# A helical minibinder against LptA

The starting design is an 80-residue minibinder with two helices joined by a loop. Its second helix lays hydrophobic side chains along the target's β-strands, while the first runs alongside and adds salt bridges. The target is the lipopolysaccharide export system protein LptA from Hydrogenophilales.

Target sequence: MRLIVEWGLIALSFSLCAVGSAWAEKADRNRPVQIEADSVRMDDARKTATYDGHVILTQGTMSMRAARIDVSQDAQGMTSGVAVGKPVEFKQKMEGRDEFMEAEADRIEYDARTEVVKLIGAAHLKQGSDELRGASITYDMRSERYQALGSSDGSGKGRVHAVIRPHNQGAPAKP

Starting design: QDDDDDLEELLREMERQQEWFNQRQERWEEAFRRAAERASSGGSGFPMIPLLRIMLLFFQMMRPLFIQNALRRLLRRRRQ

Computed backbone of the complex, before any changes:
């Protein structure tokens, strides 16, 4: 009875393709979520889990690598997750293009209650030739606002840096 | 009888969690649709679309945890 139940829960999974717009996220969300780590600790009384050591989280074309991922659930089922690494890395290959979406940070935080994600510490986000760097990057799904902040050390090295290709000029940047 | 009651409780908890995830899925679809509309109307989906994708991966990893915790609670009760 030790691990059979846990595998049974994992096997209780996903089957339907979404109908609608041709978003890669819809196709990916119906594929199995796979998590690899050196160890997992689960505390049912506190509703927490810790994945520790060379954590690899994948679903379809999306992957995240971290040193550790902590997840928790409150009494209403609302969840939060924290990934830490040197760095935490996220990657996705864009369908139909020779192009990748990549993200890095020392720490990535997600909170389902507030619907906010934070990339904290040497935050770097790249999609093709578009790029955003800062000490932190925050996105609030409810307000649909993002914010990138530099460091406040005054050296100039921690400034926000953005490269955004012109969208409506018709000629894409070179891959 | 106690086994049937425990199983029924587990199924209800899984159904509640499934409904919670389904409602959040609809919010995700709307968020991506709005970002795509901005991108196709001359704007850019960057950085909102990549950030939404990172959020989605986190959200999806938590679904197995919910089910596992519910089942562990049920199995603990049966052992007592």
């Amino acid at each position: 009875m030790r691990l059979i139940v846990e595998w049974g829960l994992i096997a209780l999974s996903f089957s339907l393709c979404a109908v609608g717009s041709a978003w890669a996220e819809k196709a990916d969300r119906n594929r199995p979520v796979q998590i690899e780590a050196d160890s997992v600790r689960m505390d049912d009384a506190r509703k927490t889990a810790t994945y520790d050591g060379h954590v690899i989280l994948t679903q379809g074309t999306m992957s995240m690598r971290a040193a550790r991922i902590d997840v928790s659930q409150d009494a209403q089922g609302m969840t939060s997750g924290v990934a830490v690494g040197k760095p935490v890395e996220f990657k996705q290959k864009m369908e139909g293009r020779d192009e990748f979406m990549e993200a890095e940070a020392d720490r990535i935080e997600y909170d389902a209650r507030t619907e906010v994600v934070k990339l904290i510490g040497a935050a770097h986000l790249k999609q093709g030739s578009d790029e955003l760097r800062g000490a932190s990057i925050t996105y609030d799904m409810r307000s649909e606002r993002y914010q990138a902040l530099g460091s406040s050390d005054g050296s100039g090295k921690g400034r926000v840096h953005a490269v955004i290709r012109p969208h409506n000029q018709g000629a894409p940047a070179k891959p | 009888q106690d086994d049937d009651d425990d199983l029924e409780e587990l199924l209800r908890e899984m159904e509640r969690q499934q409904e919670w995830f389904n409602q959040r899925q609809e919010r995700w679809e709307e968020a991506f649709r709005r970002a795509a509309e901005r991108a196709s109307s001359g704007g850019s989906g960057f950085p909102m679309i990549p950030l939404l994708r990172i959020m989605l991966l986190f959200f999806q990893m938590m679904r197995p945890l919910f089910i596992q915790n519910a089942l562990r609670r049920l199995l603990r009760r049966r052992r007592q």

Every structure and binding outcome here is computed, not measured. Each variant is built on, and compared with, the current lead, the best design so far.

## The flanks of the interface

Should we expect Phe32→Ala with Ile67→Phe to boost binding? Phe32 rests against target Trp23, and Ile67 has no regular partner.

Result: No, expect a steep decline. The binder cannot be placed with confidence, so its new contacts are unknown. Losing the aromatic contact may contribute. The starting design remains the lead.

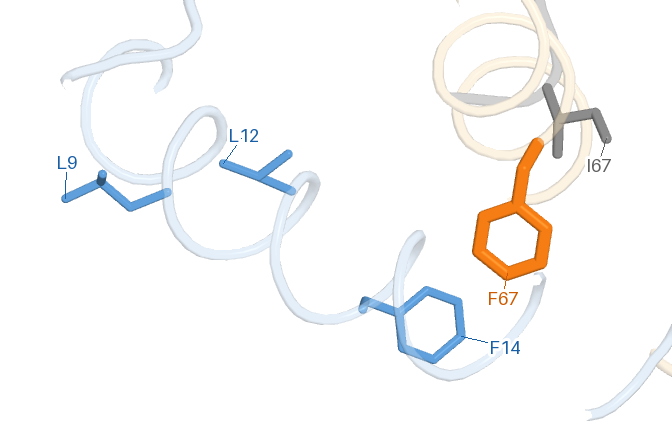
Ile67→Phe with target Leu9, Leu12 and Phe14, showing the old side chain in gray, the new in orange and the target's residues in blue. Each close-up shows one of several predicted models, with close polar atoms joined by dashes; the text goes by what most predictions agree on, which may be fewer bonds.

With Arg24→Leu and Asn69→His, would you call the binder stronger or weaker? Arg24 pairs with target Glu115 and hydrogen-bonds to the backbone of target Ala112. Asn69 grazes target Asp44, Lys47 and Gln73.

Result: Weaker, by prediction, so both are dropped. His69 meets target Lys47, but Leu24 finds no partner and the binder shifts. Leucine cannot reproduce arginine's polar links, a plausible cause.

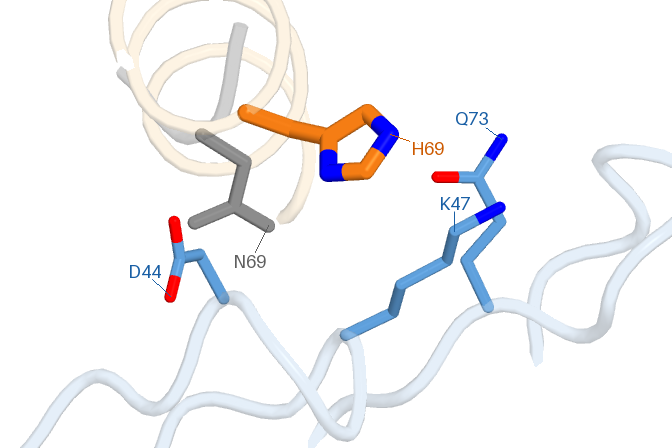
Asn69→His with target Asp44, Lys47 and Gln73.

## The second helix and the target's strands

What do you predict for target engagement after Phe58→Met and Asn69→Met? Phe58 lies against target Met64, Gly81, Ala83, Ile108 and Tyr110, while Asn69 only brushes the surface.

Result: Probably stronger engagement; this prediction makes the variant the current lead. Met58 keeps target Met64, Gly81 and Tyr110, and Met69 settles along target Lys47, Thr48 and Ala49. The longer, nonpolar side chain at 69 may supply missing packing, though neither replacement is tested alone.

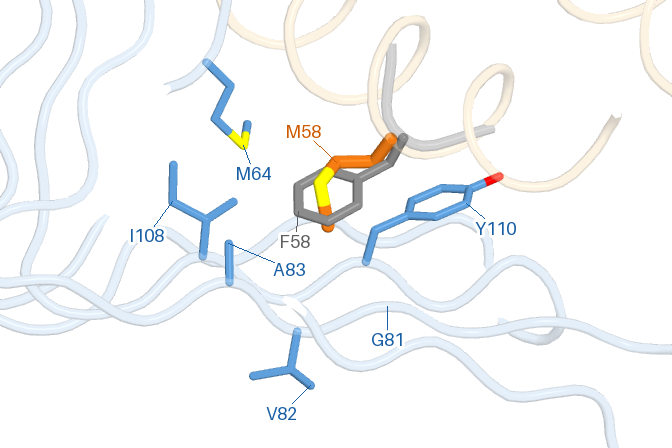
Phe58→Met with target Met64, Gly81, Ala83, Ile108 and Tyr110.

If the current lead acquires Gly42→Gln, Met62→Tyr and Leu65→Trp, which way does binding move? Gly42 skims target Asn168. Met62 touches target Thr79, Ser80 and Tyr110, and Leu65 touches target Met42, Ala49 and Val71.

Result: Sharply downward, in the prediction, and the variant is discarded. No reliable binding arrangement emerges. The bulky rings may crowd the helix off the strands, or the loop may need glycine's flexibility.

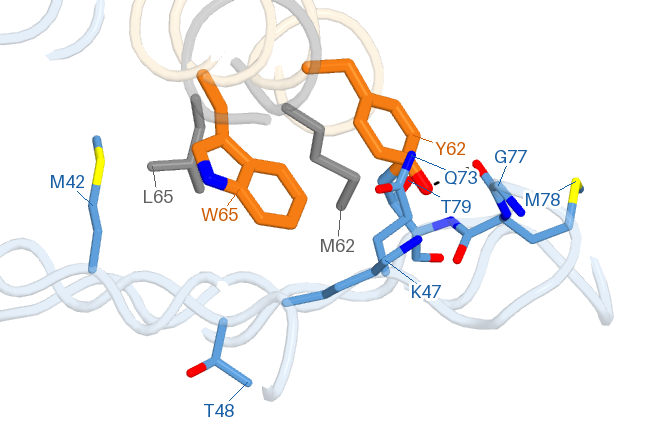
Leu65→Trp and Met62→Tyr with target Met42, Lys47, Gln73 and Thr79.

True or false: Met48→Tyr with Leu51→Phe weakens binding? Met48 contacts target Tyr139 and Tyr146. Leu51 sits among target Val117, Leu119, Leu125, Ile137 and Tyr139.

Result: True, predicted binding is much weaker, and the lead stands. Tyr48 loses target Tyr139, while Phe51 keeps leucine's partners and adds target Tyr146. Contacts slip farther along the helix, suggesting that rigid rings fit this patch poorly.

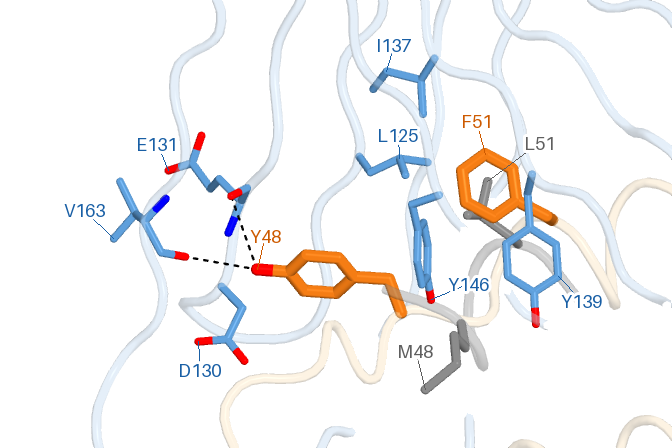
Leu51→Phe and Met48→Tyr with target Leu125, Ile137, Tyr139 and Tyr146.

Should we expect a boost from Trp20→His and Met61→Val? Trp20 leans on target Met78 and Ala112. Met61 reaches target Ile35, Leu57, Ile69 and Val71.

Result: No, expect a large decline; neither is kept. His20 retains target Met78 and hydrogen-bonds to the backbone of target Gly77. Val61 gains target Val33 but loses target Ile69 and Val71. Short, branched valine may lack the reach, though the smaller ring at 20 could also matter.

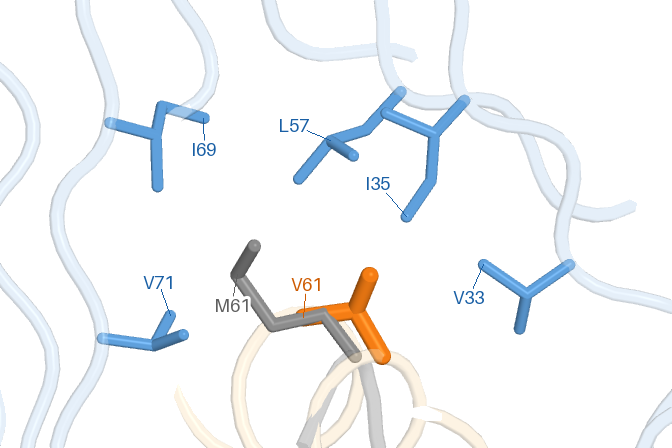
Met61→Val with target Val33, Ile35, Leu57, Ile69 and Val71.

Would Met55→Ala with Leu57→Phe give a stronger or weaker binder? Met55 spans target Tyr110, Glu115, Val116, Val117, Tyr139 and Met141. Binder Leu57 meets the target's Leu57, Met62, Ser63 and Phe90.

Result: Neither; predicted binding is comparable, and the lead stays. Ala55 keeps only target Tyr110 and Val117, while Phe57 adds target Gln59 and Met64. A gain at one position may offset a loss at the other.

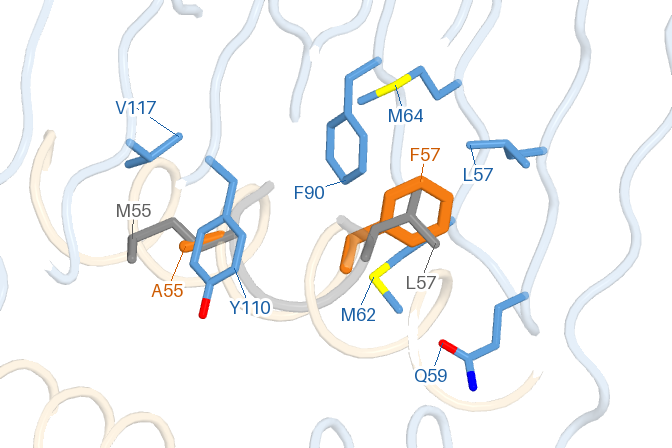
Leu57→Phe and Met55→Ala with target Leu57, Gln59, Met64, Phe90, Tyr110 and Val117.

## The loop and its neighbors

What happens to engagement with Arg34→Ile and Phe46→Ser? Arg34 forms a salt bridge with target Glu144. Phe46, in the loop, covers a patch including target Leu125, Gln127, Leu132 and Ile164.

Result: Far weaker engagement is predicted, so both are set aside. Neither new residue holds a contact, and the binder sits differently. The ring and the salt bridge may together have fixed its position.

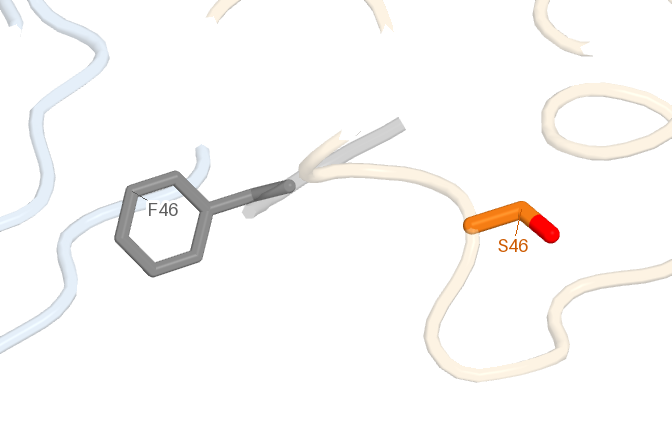
Phe46→Ser, with the earlier binder overlaid on the variant's pose.

Suppose the current lead takes Gly42→Val, Leu51→Trp and Ile54→Met: where does binding go? Gly42 just reaches target Asn168, Leu51 occupies the patch around target Leu125 and Tyr139, and Ile54 touches target Phe90, Ile108 and Leu119.

Result: Far downward, as modelled, leaving the lead unchanged. The placement is too uncertain to assign contacts. Tryptophan may be oversized at 51, although the loop has also lost a glycine again.

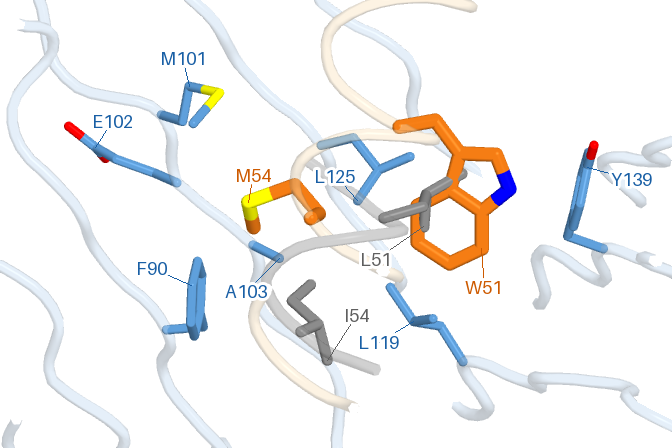
Leu51→Trp and Ile54→Met with target Phe90, Met101, Leu119, Leu125 and Tyr139.

## The contact faces of both helices

True or false: Trp20→Tyr, Leu57→Phe and Leu65→Ile make a weaker binder? Trp20 touches target Met78 and Ala112, binder Leu57 lies by target Met62 and Phe90, and Leu65 meets target Met42, Ala49 and Val71.

Result: False, it is predicted to be stronger and becomes the current lead. Tyr20 hydrogen-bonds to the side chain and backbone of target Thr79. Phe57 adds target Met64, and Ile65 contacts target Ile35, Tyr51 and Val71. Both the hydrogen bonds and the rearranged packing could contribute.

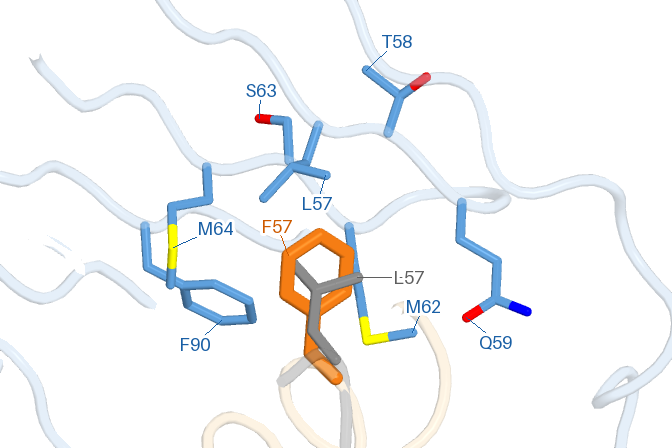
Leu57→Phe with target Leu57, Met62, Ser63, Met64 and Phe90.

## The start of the second helix

Should Pro47→Ala with Leu51→Ser boost binding? Pro47 rests on target Leu132 and Tyr146, and Leu51 now touches target Leu125, Ile137 and Tyr139.

Result: No, expect a severe decline, and the lead holds. Ala47 keeps only target Tyr146, and Ser51 only target Tyr139. Small, polar serine probably leaves this hydrophobic patch underfilled. Alongside the aromatic variants, this suggests leucine's size and shape suit the site.

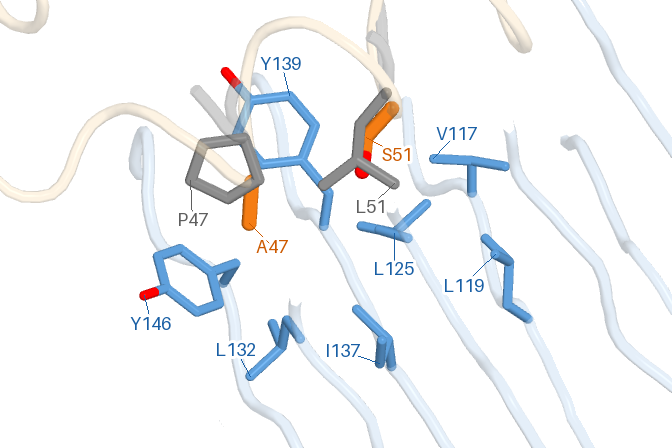
Leu51→Ser and Pro47→Ala with target Leu125, Leu132, Ile137, Tyr139 and Tyr146.

Would you call the binder stronger or weaker after Pro47→Met and Met58→Phe? Pro47 contacts target Leu132 and Tyr146; Met58 contacts target Met64, Gly81 and Tyr110.

Result: Neither; computed binding is similar, and the variant is not adopted. Met47 adds target Leu125, Asp130 and Glu131, and Phe58 regains target Ile108, but some contacts elsewhere disappear. Position 58 appears to accept either hydrophobic residue.

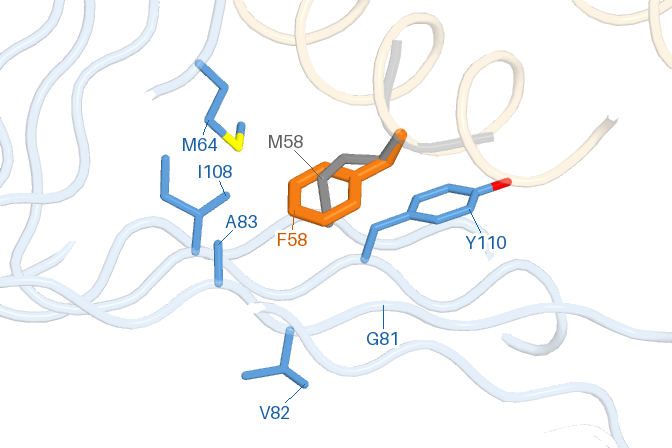
Met58→Phe with target Met64, Gly81, Ile108 and Tyr110.

What do you predict for engagement with Arg38→Gln and Pro47→Leu? Arg38 pairs with target Glu144, and Pro47 still sits on target Leu132 and Tyr146.

Result: Weaker engagement is expected, so neither carries forward. Gln38 hardly reaches target Glu144. Leu47 keeps proline's partners, but binder Phe46 loses target Leu125 and Lys126. The missing charge pair or the disturbed loop could be responsible.

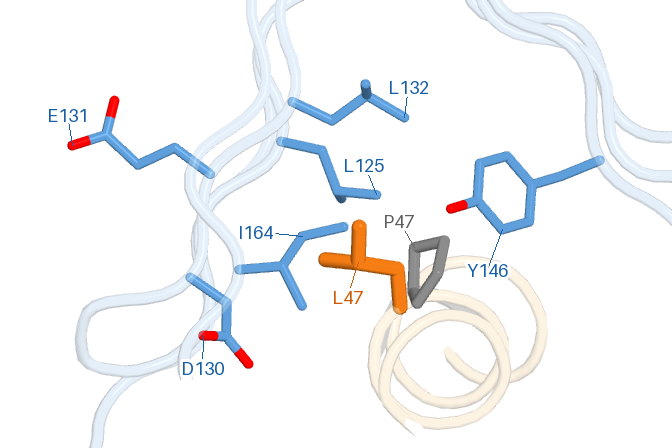
Pro47→Leu with target Leu125, Leu132, Tyr146 and Ile164.

## The surface of the first helix

If the current lead gains Gln25→Glu and Ser41→Arg, which way does binding move? Gln25 touches target Arg29, while Ser41 has no consistent partner.

Result: Upward, by prediction, making this the current lead. Neither new residue steadily touches the target, so direct contacts do not explain the gain. Elsewhere, binder Glu29 gains a salt bridge with target Lys26.

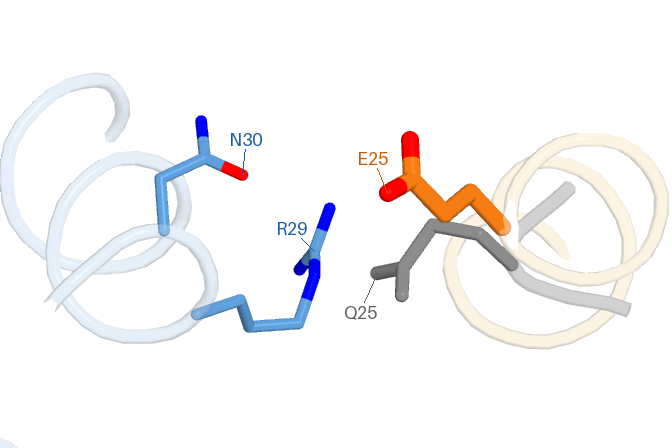
Gln25→Glu with target Arg29 and Asn30.

True or false: Asp2→Pro with Ala36→Glu weakens binding? Neither original residue has a lasting target contact.

Result: False; predicted binding barely shifts, and the lead is retained. Pro2 stays clear of the interface. Glu36 approaches the like charge of target Glu25, apparently at little cost.

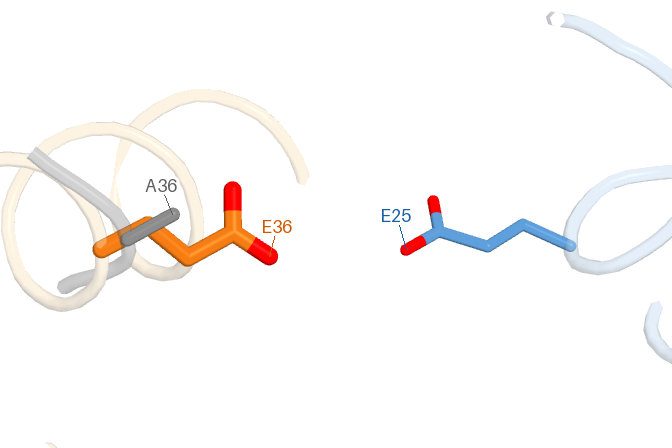
Ala36→Glu with target Glu25.

## The whole interface

The best design carries Trp20→Tyr, Gln25→Glu, Ser41→Arg, Leu57→Phe, Phe58→Met, Leu65→Ile and Asn69→Met. It is predicted to bind far better than the start, with a confidently modelled interface.

Final design: QDDDDDLEELLREMERQQEYFNQREERWEEAFRRAAERASRGGSGFPMIPLLRIMLFMFQMMRPIFIQMALRRLLRRRRQ

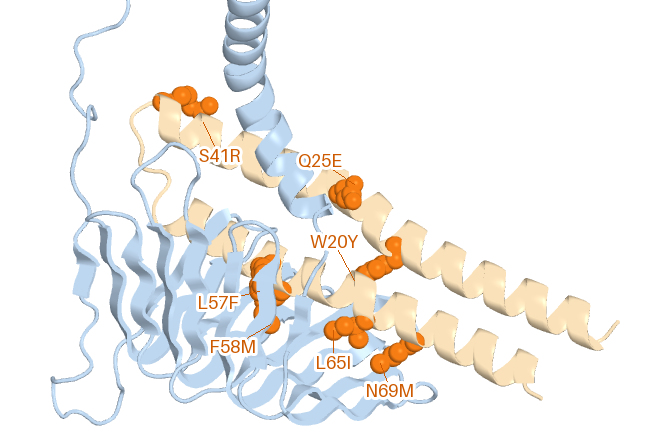
The final complex, with the target pale blue, the binder pale orange and side chains that differ from the start as orange spheres.

Because replacements always come in groups, preferences at single positions are inferences. The predictions favor a hydrophobic second helix fitted to the target's strands: leucine at 51, long, flexible methionines at 48, 61, 62 and 69, phenylalanine at 57, and isoleucine at 54 and 65. Position 58 seems to take methionine or phenylalanine.

Around that core, they favor an aromatic Phe46 in the loop, Tyr20 hydrogen-bonding to target Thr79, Arg24 facing target Glu115, and Arg34 and Arg38 facing target Glu144. They argue against removing those charges, replacing Gly42, shrinking Phe32, Phe46, Leu51 or Met61, and putting large rings at 48, 51, 62 or 65.